# Substitutions in a minibinder against an EthD domain-containing protein

The target was an EthD domain-containing protein from Sphingomonadales.

Target sequence: MYKVMWLLKRKAGISHAQFREHYENSHARLAHKYIGHLMLEYKRNYKTETWGGGVPTEVGGSFGPCEWQYDCVTEWVMPDEAAFDEINAIFADPVIGKIFHDDEENFLDRESILLIKCDLVDTGCGDGAGTLSMTRKIGEPV

Starting minibinder: SKIAKILLKEFKKILKGFPKEADFSMYQFSVVIKSFIKNNKPTDEELIEKYKNYVDYFLNYKTGPHV

Computed backbone of the complex, before any changes:
């Protein structure tokens, strides 16, 4: 499995609700149409609140509600990194690339986009269904 | 492929004028060429035409990631 996360900030001049509405009703449908066949999971995590500021100690740190500039963390899970590469080759098509660019201009601050490439380690949790593919058993050496 | 290596070097020259875009655009160009070779088994002429079309796309849109 290969996982990436996209940190996304809404376009200036729109609300978080407007950002979410456009993403769900337009952009997510475009992504499903053109690149969905290369994904195992396609998830949008819309921020409700952020907590941070460090863990409290006798000298410093505080942990509580804070500001974070991003509105959404989008997760892509793919069979392998080759699928991620193929997605980016699809986006290089002038017709498809323009469709995605133009739709992103409606709701994203494109200059604020961050990509996090992950080494996914999943140990699963005991729901009894064997629901997750584990990459490491709990207690195995790292 | 000898032609693919030449085209990668030629694109690097173009990217000297676009330092902000260089890392992603070099990556994207490399995967476009690899995908095209794998899926279409192009002649040298077809590969050069693919390069010209990608360069034209890059120059008009300053390609970047999409989500």
């Amino acid at each position: 499995m290969y996982k990436v996360m996209w940190l996304l900030k809404r376009k200036a001049g729109i609300s978080h609700a407007q950002f979410r509405e456009h993403y769900e009703n337009s952009h997510a449908r475009l992504a499903h149409k053109y690149i969905g066949h290369l994904m195992l999971e396609y998830k949008r995590n819309y921020k409700t609140e952020t907590w941070g500021g460090g863990v409290p100690t006798e000298v410093g740190g505080s942990f509580g509600p804070c500001e974070w500039q991003y509105d959404c963390v989008t997760e892509w899970v793919m069979p392998d990194e080759a699928a991620f590469d193929e997605i980016n080759a699809i986006f290089a098509d002038p017709v498809i690339g323009k469709i995605f660019h133009d739709d992103e201009e409606n709701f994203l601050d494109r200059e604020s986009i961050l990509l996090i490439k992950c080494d996914l380690v999943d140990t699963g949790c005991g729901d009894g269904a064997g629901t997750l593919s584990m990459t490491r058993k709990i207690g195995e050496p790292v | 492929s000898k032609i693919a290596k030449i085209l990668l070097k030629e694109f690097k020259k173009i990217l000297k004028g676009f330092p902000k875009e260089a890392d992603f655009s070099m990556y994207q160009f490399s995967v476009v060429i690899k995908s095209f070779i794998k899926n279409n088994k192009p002649t040298d002429e077809e590969l050069i035409e693919k390069y010209k079309n990608y360069v034209d796309y890059f120059l008009n849109y300053k390609t970047g990631p999409h989500v």

All structures and effects on binding described here came from computation rather than experiment.

1. With p.Gln28His and p.Val67Arg, the binder ranked far worse than the starting design. Gln28, in helix 2, had touched target Ala92 and hydrogen-bonded to the Asn88 backbone. Val67, at the tip of the binder's C-terminal loop, had rested against target Trp6 and Leu8. A long, charged arginine may suit those hydrophobic neighbours poorly, but the complex could not be modelled reliably, and either substitution could have been responsible.

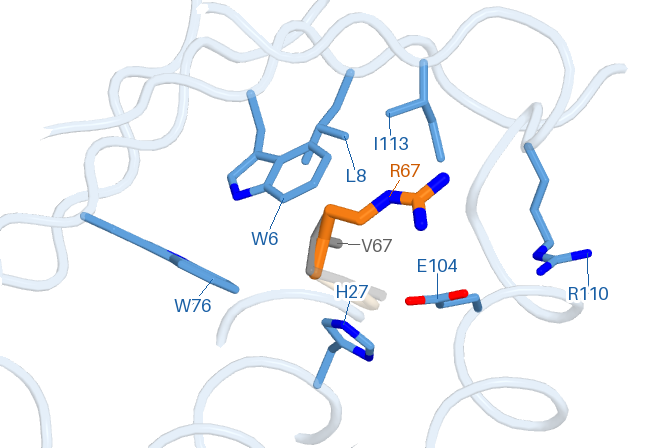
Binder p.Val67Arg, with the old side chain gray, the new one orange, and target residues including Trp6, Leu8 and Glu104 blue. Here and below, any dashes link polar atoms that lie close in one sampled model; a bond that most other predictions lack is treated as absent in the text.

2. Pairing p.Tyr27Leu with p.Val67Met had a strongly negative predicted effect. Binder Tyr27, in helix 2, had lain against target Phe84, Asp85 and Asn88, hydrogen-bonding to the latter two. Leucine's side chain cannot form those bonds, and methionine is longer than valine. With no dependable placement of the binder, the cause remained open.

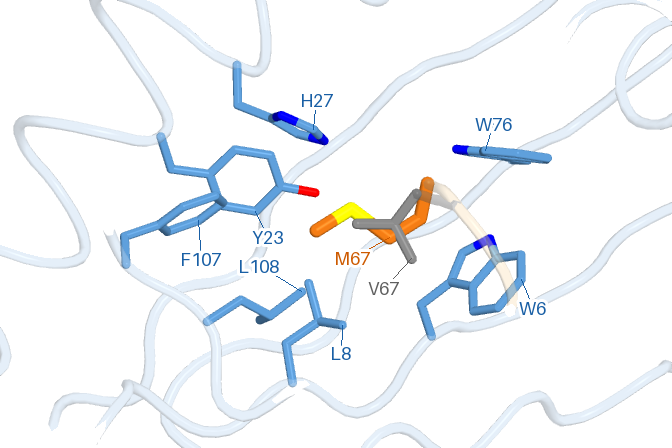
Binder p.Val67Met near target Trp6, Leu8 and Tyr23.

3. The design carrying p.Tyr27Met and p.His66Tyr ranked far worse. In the binder's loop, His66 had contacted target Phe91, Phe100 and His101 and hydrogen-bonded to Glu104 and Arg110. The substitutions altered two separate contact patches at once, and no convincing complex emerged.

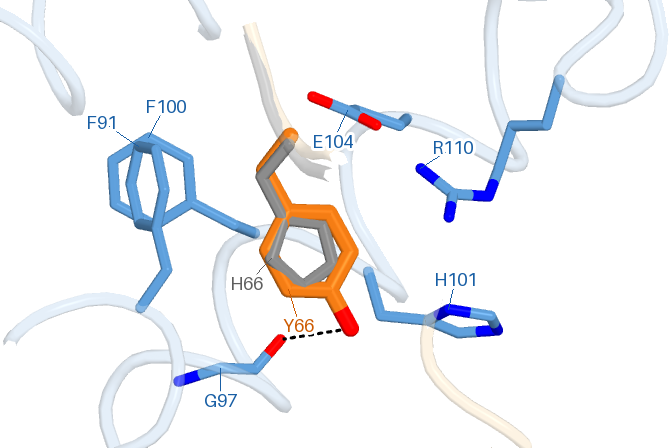
Binder p.His66Tyr near target Phe91, Phe100 and His101.

4. Predicted binding was weaker with p.Tyr27Trp and p.Asn39Asp. Tryptophan still met target Phe84 and Asn88 but lacked tyrosine's hydrogen bonds. Binder Val31 also lost contact with target Asn88, as did binder Tyr54 with target Ala92. Further along helix 2, Asn39 had only grazed target Glu86, and aspartate made no lasting contact. The missing bonds may have mattered, as may the added negative charge near an acidic surface.

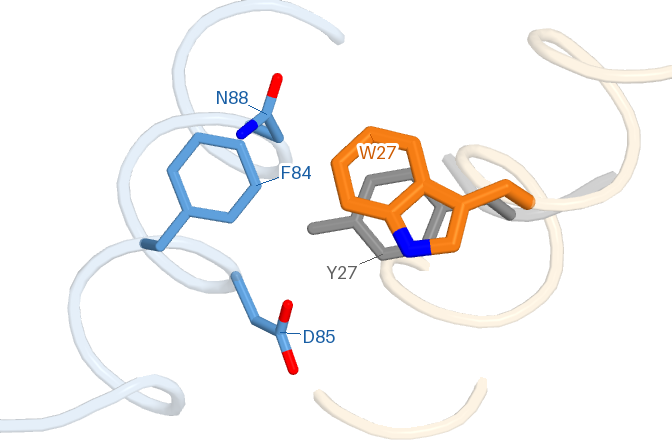
Binder p.Tyr27Trp beside target Phe84, Asp85 and Asn88.

5. On its own, p.His66Tyr left the ranking essentially unchanged. The larger ring spread onto target Gly97 and Arg110, and binder Val67 reached target Ile113, but histidine's hydrogen bonds disappeared. Extra packing plausibly balanced that loss, which also pointed to p.Tyr27Met as the main problem in design 3. The starting design remained the running best.

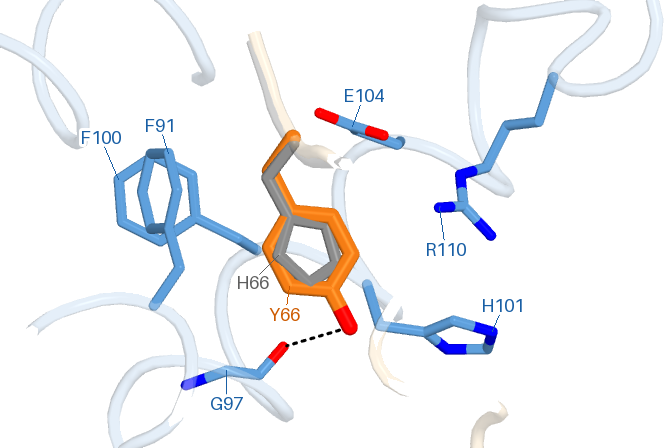
Binder p.His66Tyr with target Gly97, Glu104 and Arg110.

6. Combining p.Val32Tyr and p.Tyr57Asn gave a design that ranked better. In helix 2, Val32 had touched target Ala89, whereas tyrosine reached Ala92 and Asp93. In helix 3, Asn57 kept the old tyrosine's contact with target Pro94 but lost Ala92. Binder His66 also gained a hydrogen bond to the target's Gly97 backbone. Neither substitution could be credited alone, and both entered the running best.

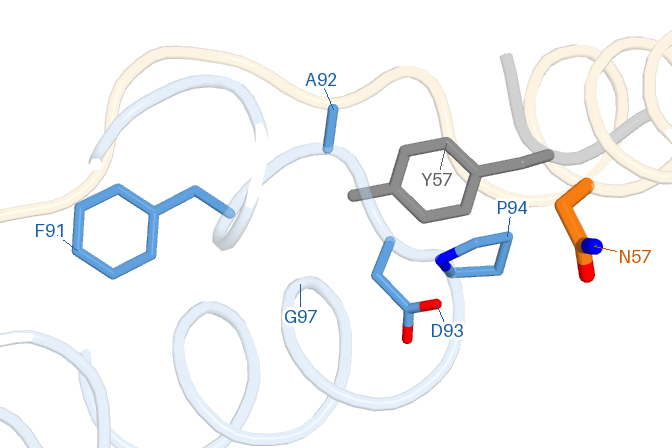
Binder p.Tyr57Asn near target Ala92, Asp93 and Pro94.

7. Predicted binding became much weaker with p.Tyr27Asn. In the running best, the tyrosine had leaned on target Phe84 and Asn88 and hydrogen-bonded to Asp85. The new complex was too uncertain to interpret, but asparagine was probably too small to supply both the packing and the reach of that ring.

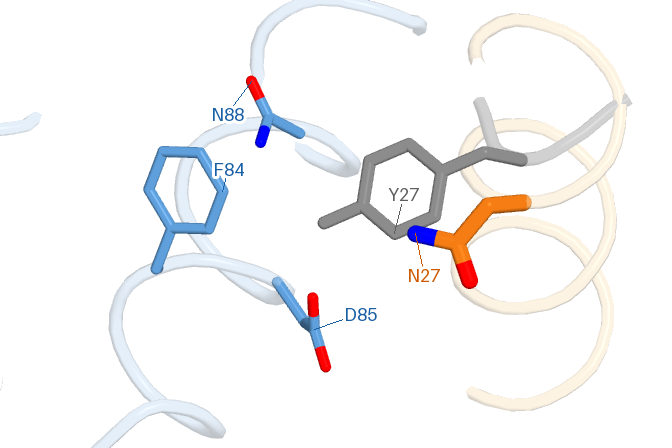
Binder p.Tyr27Asn beside target Phe84, Asp85 and Asn88.

8. The substitutions p.Tyr54Lys and p.Val67Ser together ranked far worse. Binder Tyr54, in helix 3, had covered target Ala92, while the terminal valine had met target Trp6 and Leu8. Putting more polar groups at both nonpolar contacts may have been costly, though there was no trustworthy bound arrangement to confirm it.

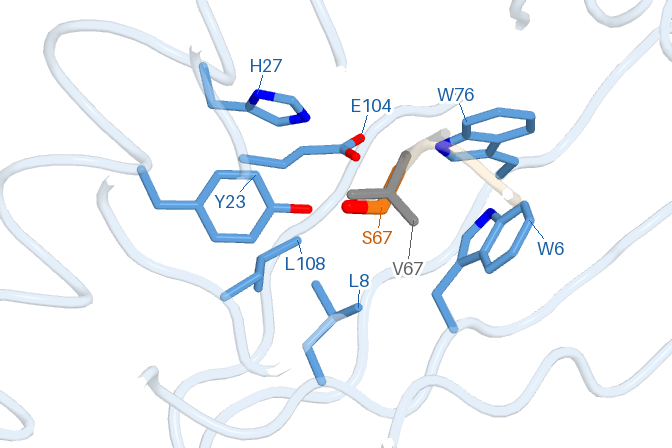
Binder p.Val67Ser near target Trp6, Leu8 and His27.

9. The predicted effect of p.Gln28Lys was neutral, and it was not kept. In the running best, glutamine simply rested on target Ala92, and lysine did the same. Both side chains begin with a hydrocarbon stretch, which may have been all this contact required.

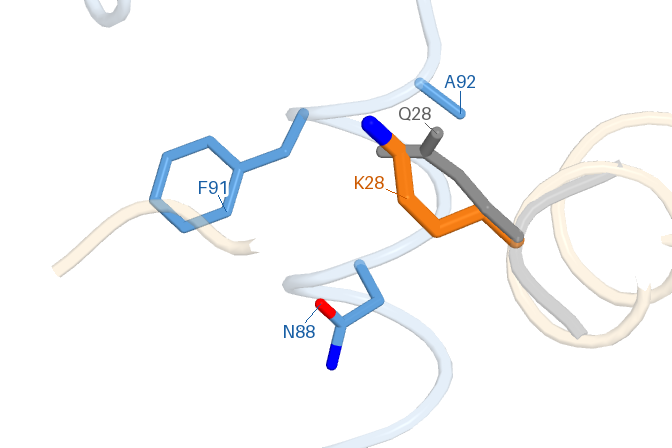
Binder p.Gln28Lys beside target Asn88, Phe91 and Ala92.

10. With p.Val31Lys in helix 2, the design ranked worse. Valine had fitted against target Asp85, Asn88 and Ala89. Lysine formed a salt bridge with Asp85 but gave up Asn88. The charge pair apparently did not repay the lost packing and the cost of restraining a flexible, well-hydrated side chain.

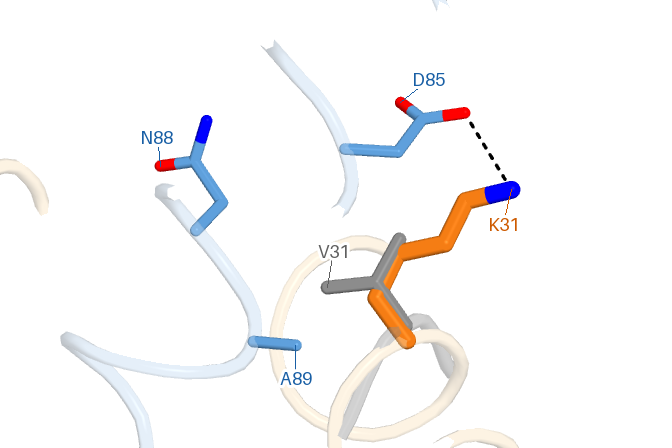
Binder p.Val31Lys with target Asp85, Asn88 and Ala89.

11. For p.Tyr32Arg with p.Val67Ile, predicted binding was far weaker. Arginine replaced the ring lying on target Ala92 and Asp93, while isoleucine added a carbon beside target Trp6 and Leu8. Lost aromatic packing and crowding at the tip were both possible, but the binder could not be positioned with any certainty.

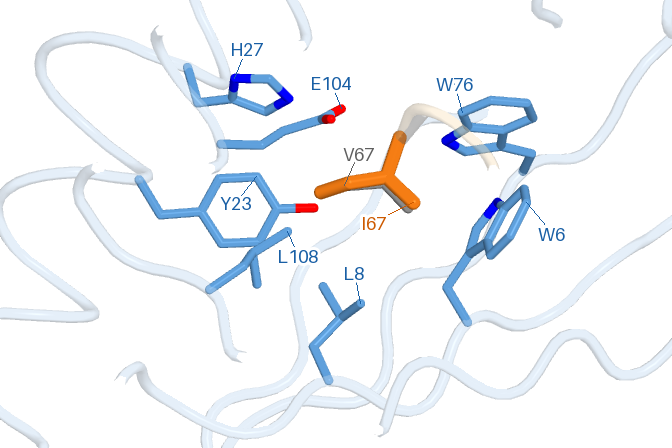
Binder p.Val67Ile near target Trp6, Leu8 and Trp76.

12. Introducing p.Ser35Phe and p.Asn57Phe had a positive predicted effect. Ser35, in helix 2, had only brushed target Ala89, whereas phenylalanine covered Asp85, Glu86 and Ala89. Binder Phe57 kept target Pro94 and added Gly97 and Lys98. Even charged residues offer carbon surfaces to a ring, and the broader packing seemingly outweighed the loss of binder His66's hydrogen bond to target Gly97. Both substitutions were carried into the running best.

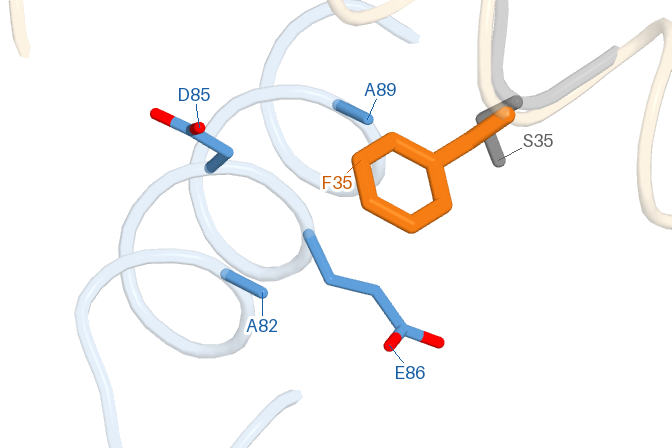
Binder p.Ser35Phe beside target Asp85, Glu86 and Ala89.

13. The design with p.Tyr54Phe and p.His66Pro ranked worse. Phe54 preserved the contact with target Ala92. Proline kept only target Phe91 and Glu104, losing histidine's hydrogen bonds. The backbone of binder Pro65 also lost its bond to target Arg110, although that of binder Val67 gained one to target Tyr23. These loop changes made proline the likelier cause, though it was not tested alone.

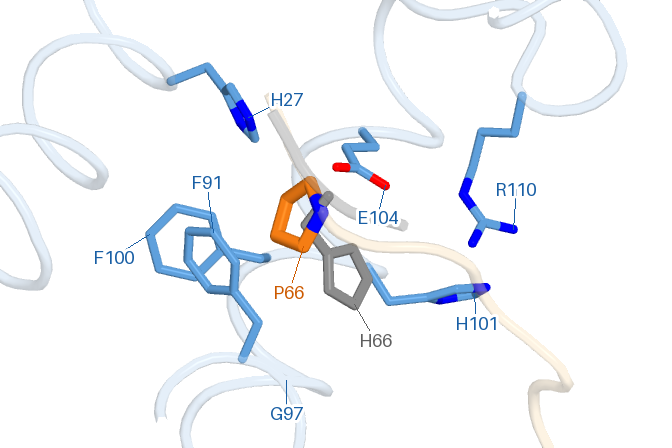
Binder p.His66Pro near target Phe91, Glu104 and Arg110.

14. The single substitution p.Val67Ala weakened predicted binding. Alanine still touched target Trp6 and Leu8, but the hydrogen bonds from its backbone to target His27 and Glu104 were gone. Valine's branched side chain may have helped seat the chain end where those bonds could form.

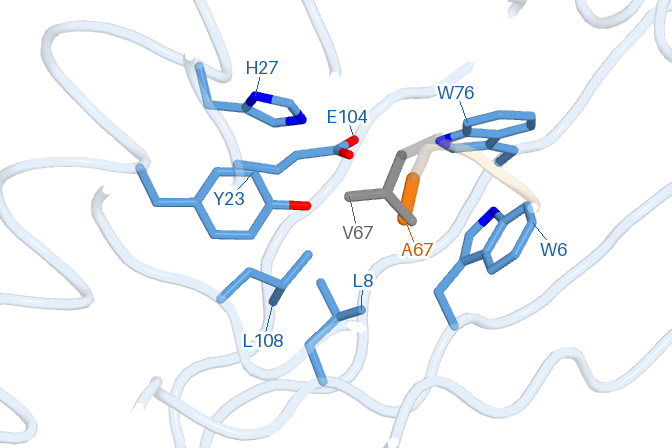
Binder p.Val67Ala with target Trp6, Leu8, His27 and Glu104.

15. Together, p.Phe35His and p.Tyr54Lys had a negative predicted effect. Histidine retained target Glu86 and Ala89 but lost Asp85. Lysine stayed against target Ala92 and added a hydrogen bond to its backbone. Reduced aromatic surface at either binder position could have outweighed that bond.

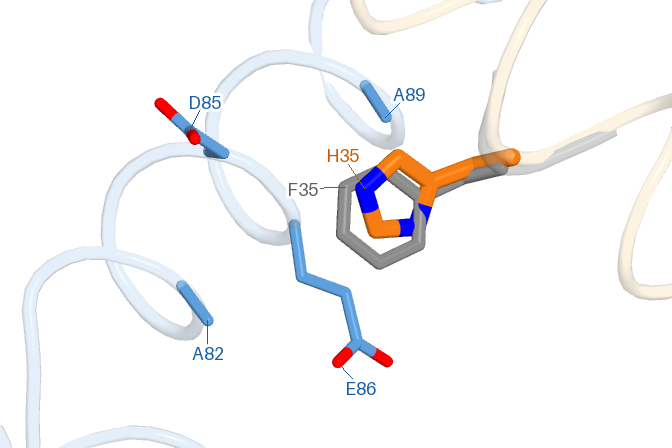
Binder p.Phe35His beside target Asp85, Glu86 and Ala89.

16. After p.Tyr61Ala in helix 3, the design ranked worse. Tyrosine had lain against target Lys98 and His101, while alanine found no consistent partner. Binder Phe57 also lost target Gly97 and Lys98, suggesting that Tyr61 had supported this ring one helical turn away.

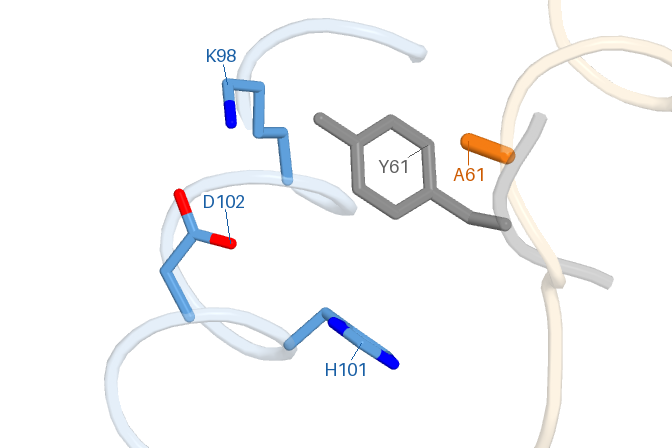
Binder p.Tyr61Ala near target Lys98, His101 and Asp102.

17. Predicted binding was far weaker with p.Val67Asn. Asparagine remained against target Trp6 and Leu8, kept the backbone bond to target His27 and gained a hydrogen bond to target Tyr23. However, the loop's backbone bonds to target Glu104 and Arg110 were lost. Placing an amide among hydrophobic residues may have been costly in itself and also shifted the loop.

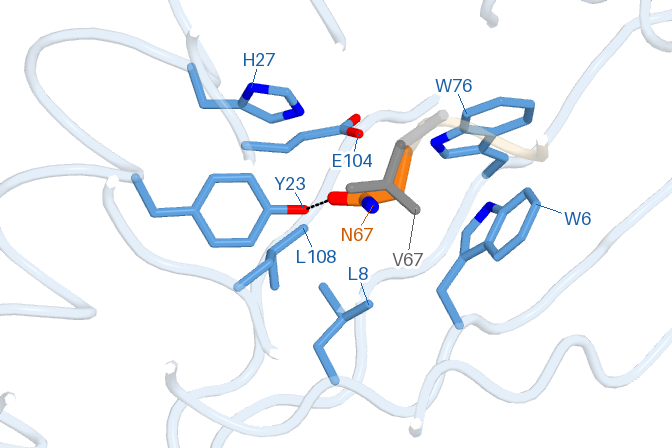
Binder p.Val67Asn with target Trp6, Leu8 and Tyr23.

18. Applied to the running best, p.His66Tyr ranked better and was kept. Tyrosine retained histidine's packing partners, added packing against target Gly97 and Arg110, and exchanged hydrogen bonds to Glu104 and Arg110 for one to His101. That bond had been absent in design 5, where the same substitution was neutral. It may explain the difference, though the contacts did not show why it formed only here.

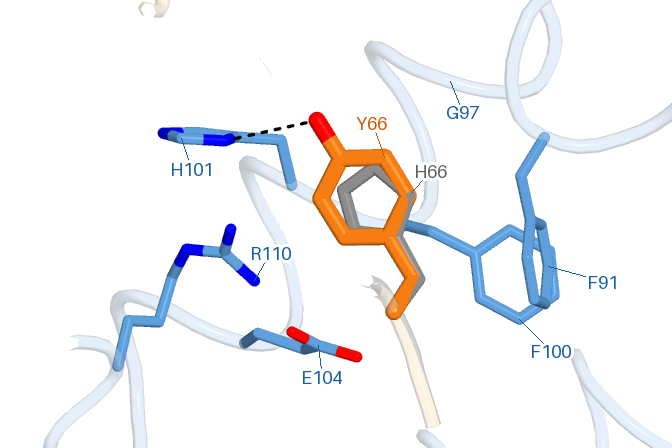
Binder p.His66Tyr among target Gly97, His101, Glu104 and Arg110.

Design 18 was the best overall. It carried p.Val32Tyr, p.Ser35Phe, p.Tyr57Phe and p.His66Tyr relative to the start, ranked far better than it, and had a confidently predicted interface.

Final minibinder: SKIAKILLKEFKKILKGFPKEADFSMYQFSVYIKFFIKNNKPTDEELIEKYKNYVDFFLNYKTGPYV

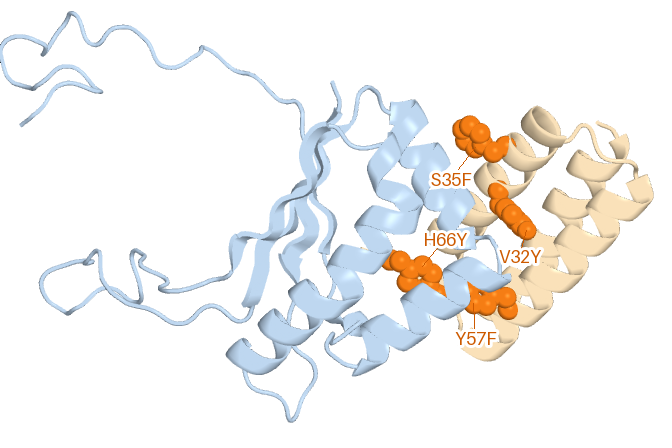
The final complex, with the target pale blue, the binder pale orange, and side chains that differ from the start as orange spheres.

Against this target, the predictions favored broad aromatic packing alongside compact valines. In binder helix 2, that meant Tyr27 against target Phe84, Asp85 and Asn88, supplying both a ring and a hydrogen bond, with binder Val31 nearby. Binder Tyr32, Phe35 and Phe57 covered the target from Asp85 to Lys98, although each arrived in a paired substitution. In helix 3, Tyr54 rested on target Ala92, and Tyr61 on target Lys98 and His101. Binder position 28 accepted glutamine or lysine.

In the binder's loop, the predictions favored a hydrogen-bonding ring at position 66 and valine at 67 against target Trp6 and Leu8, with the backbone bonded to target His27, Glu104 and Arg110. They disfavored replacing binder Tyr27, trimming Tyr61, or making Val67 smaller or polar. Larger residues at 67 and proline at 66 also fared poorly, though only tested alongside other substitutions. A new salt bridge or hydrogen bond was no guarantee of stronger predicted binding when it came at the expense of existing contacts.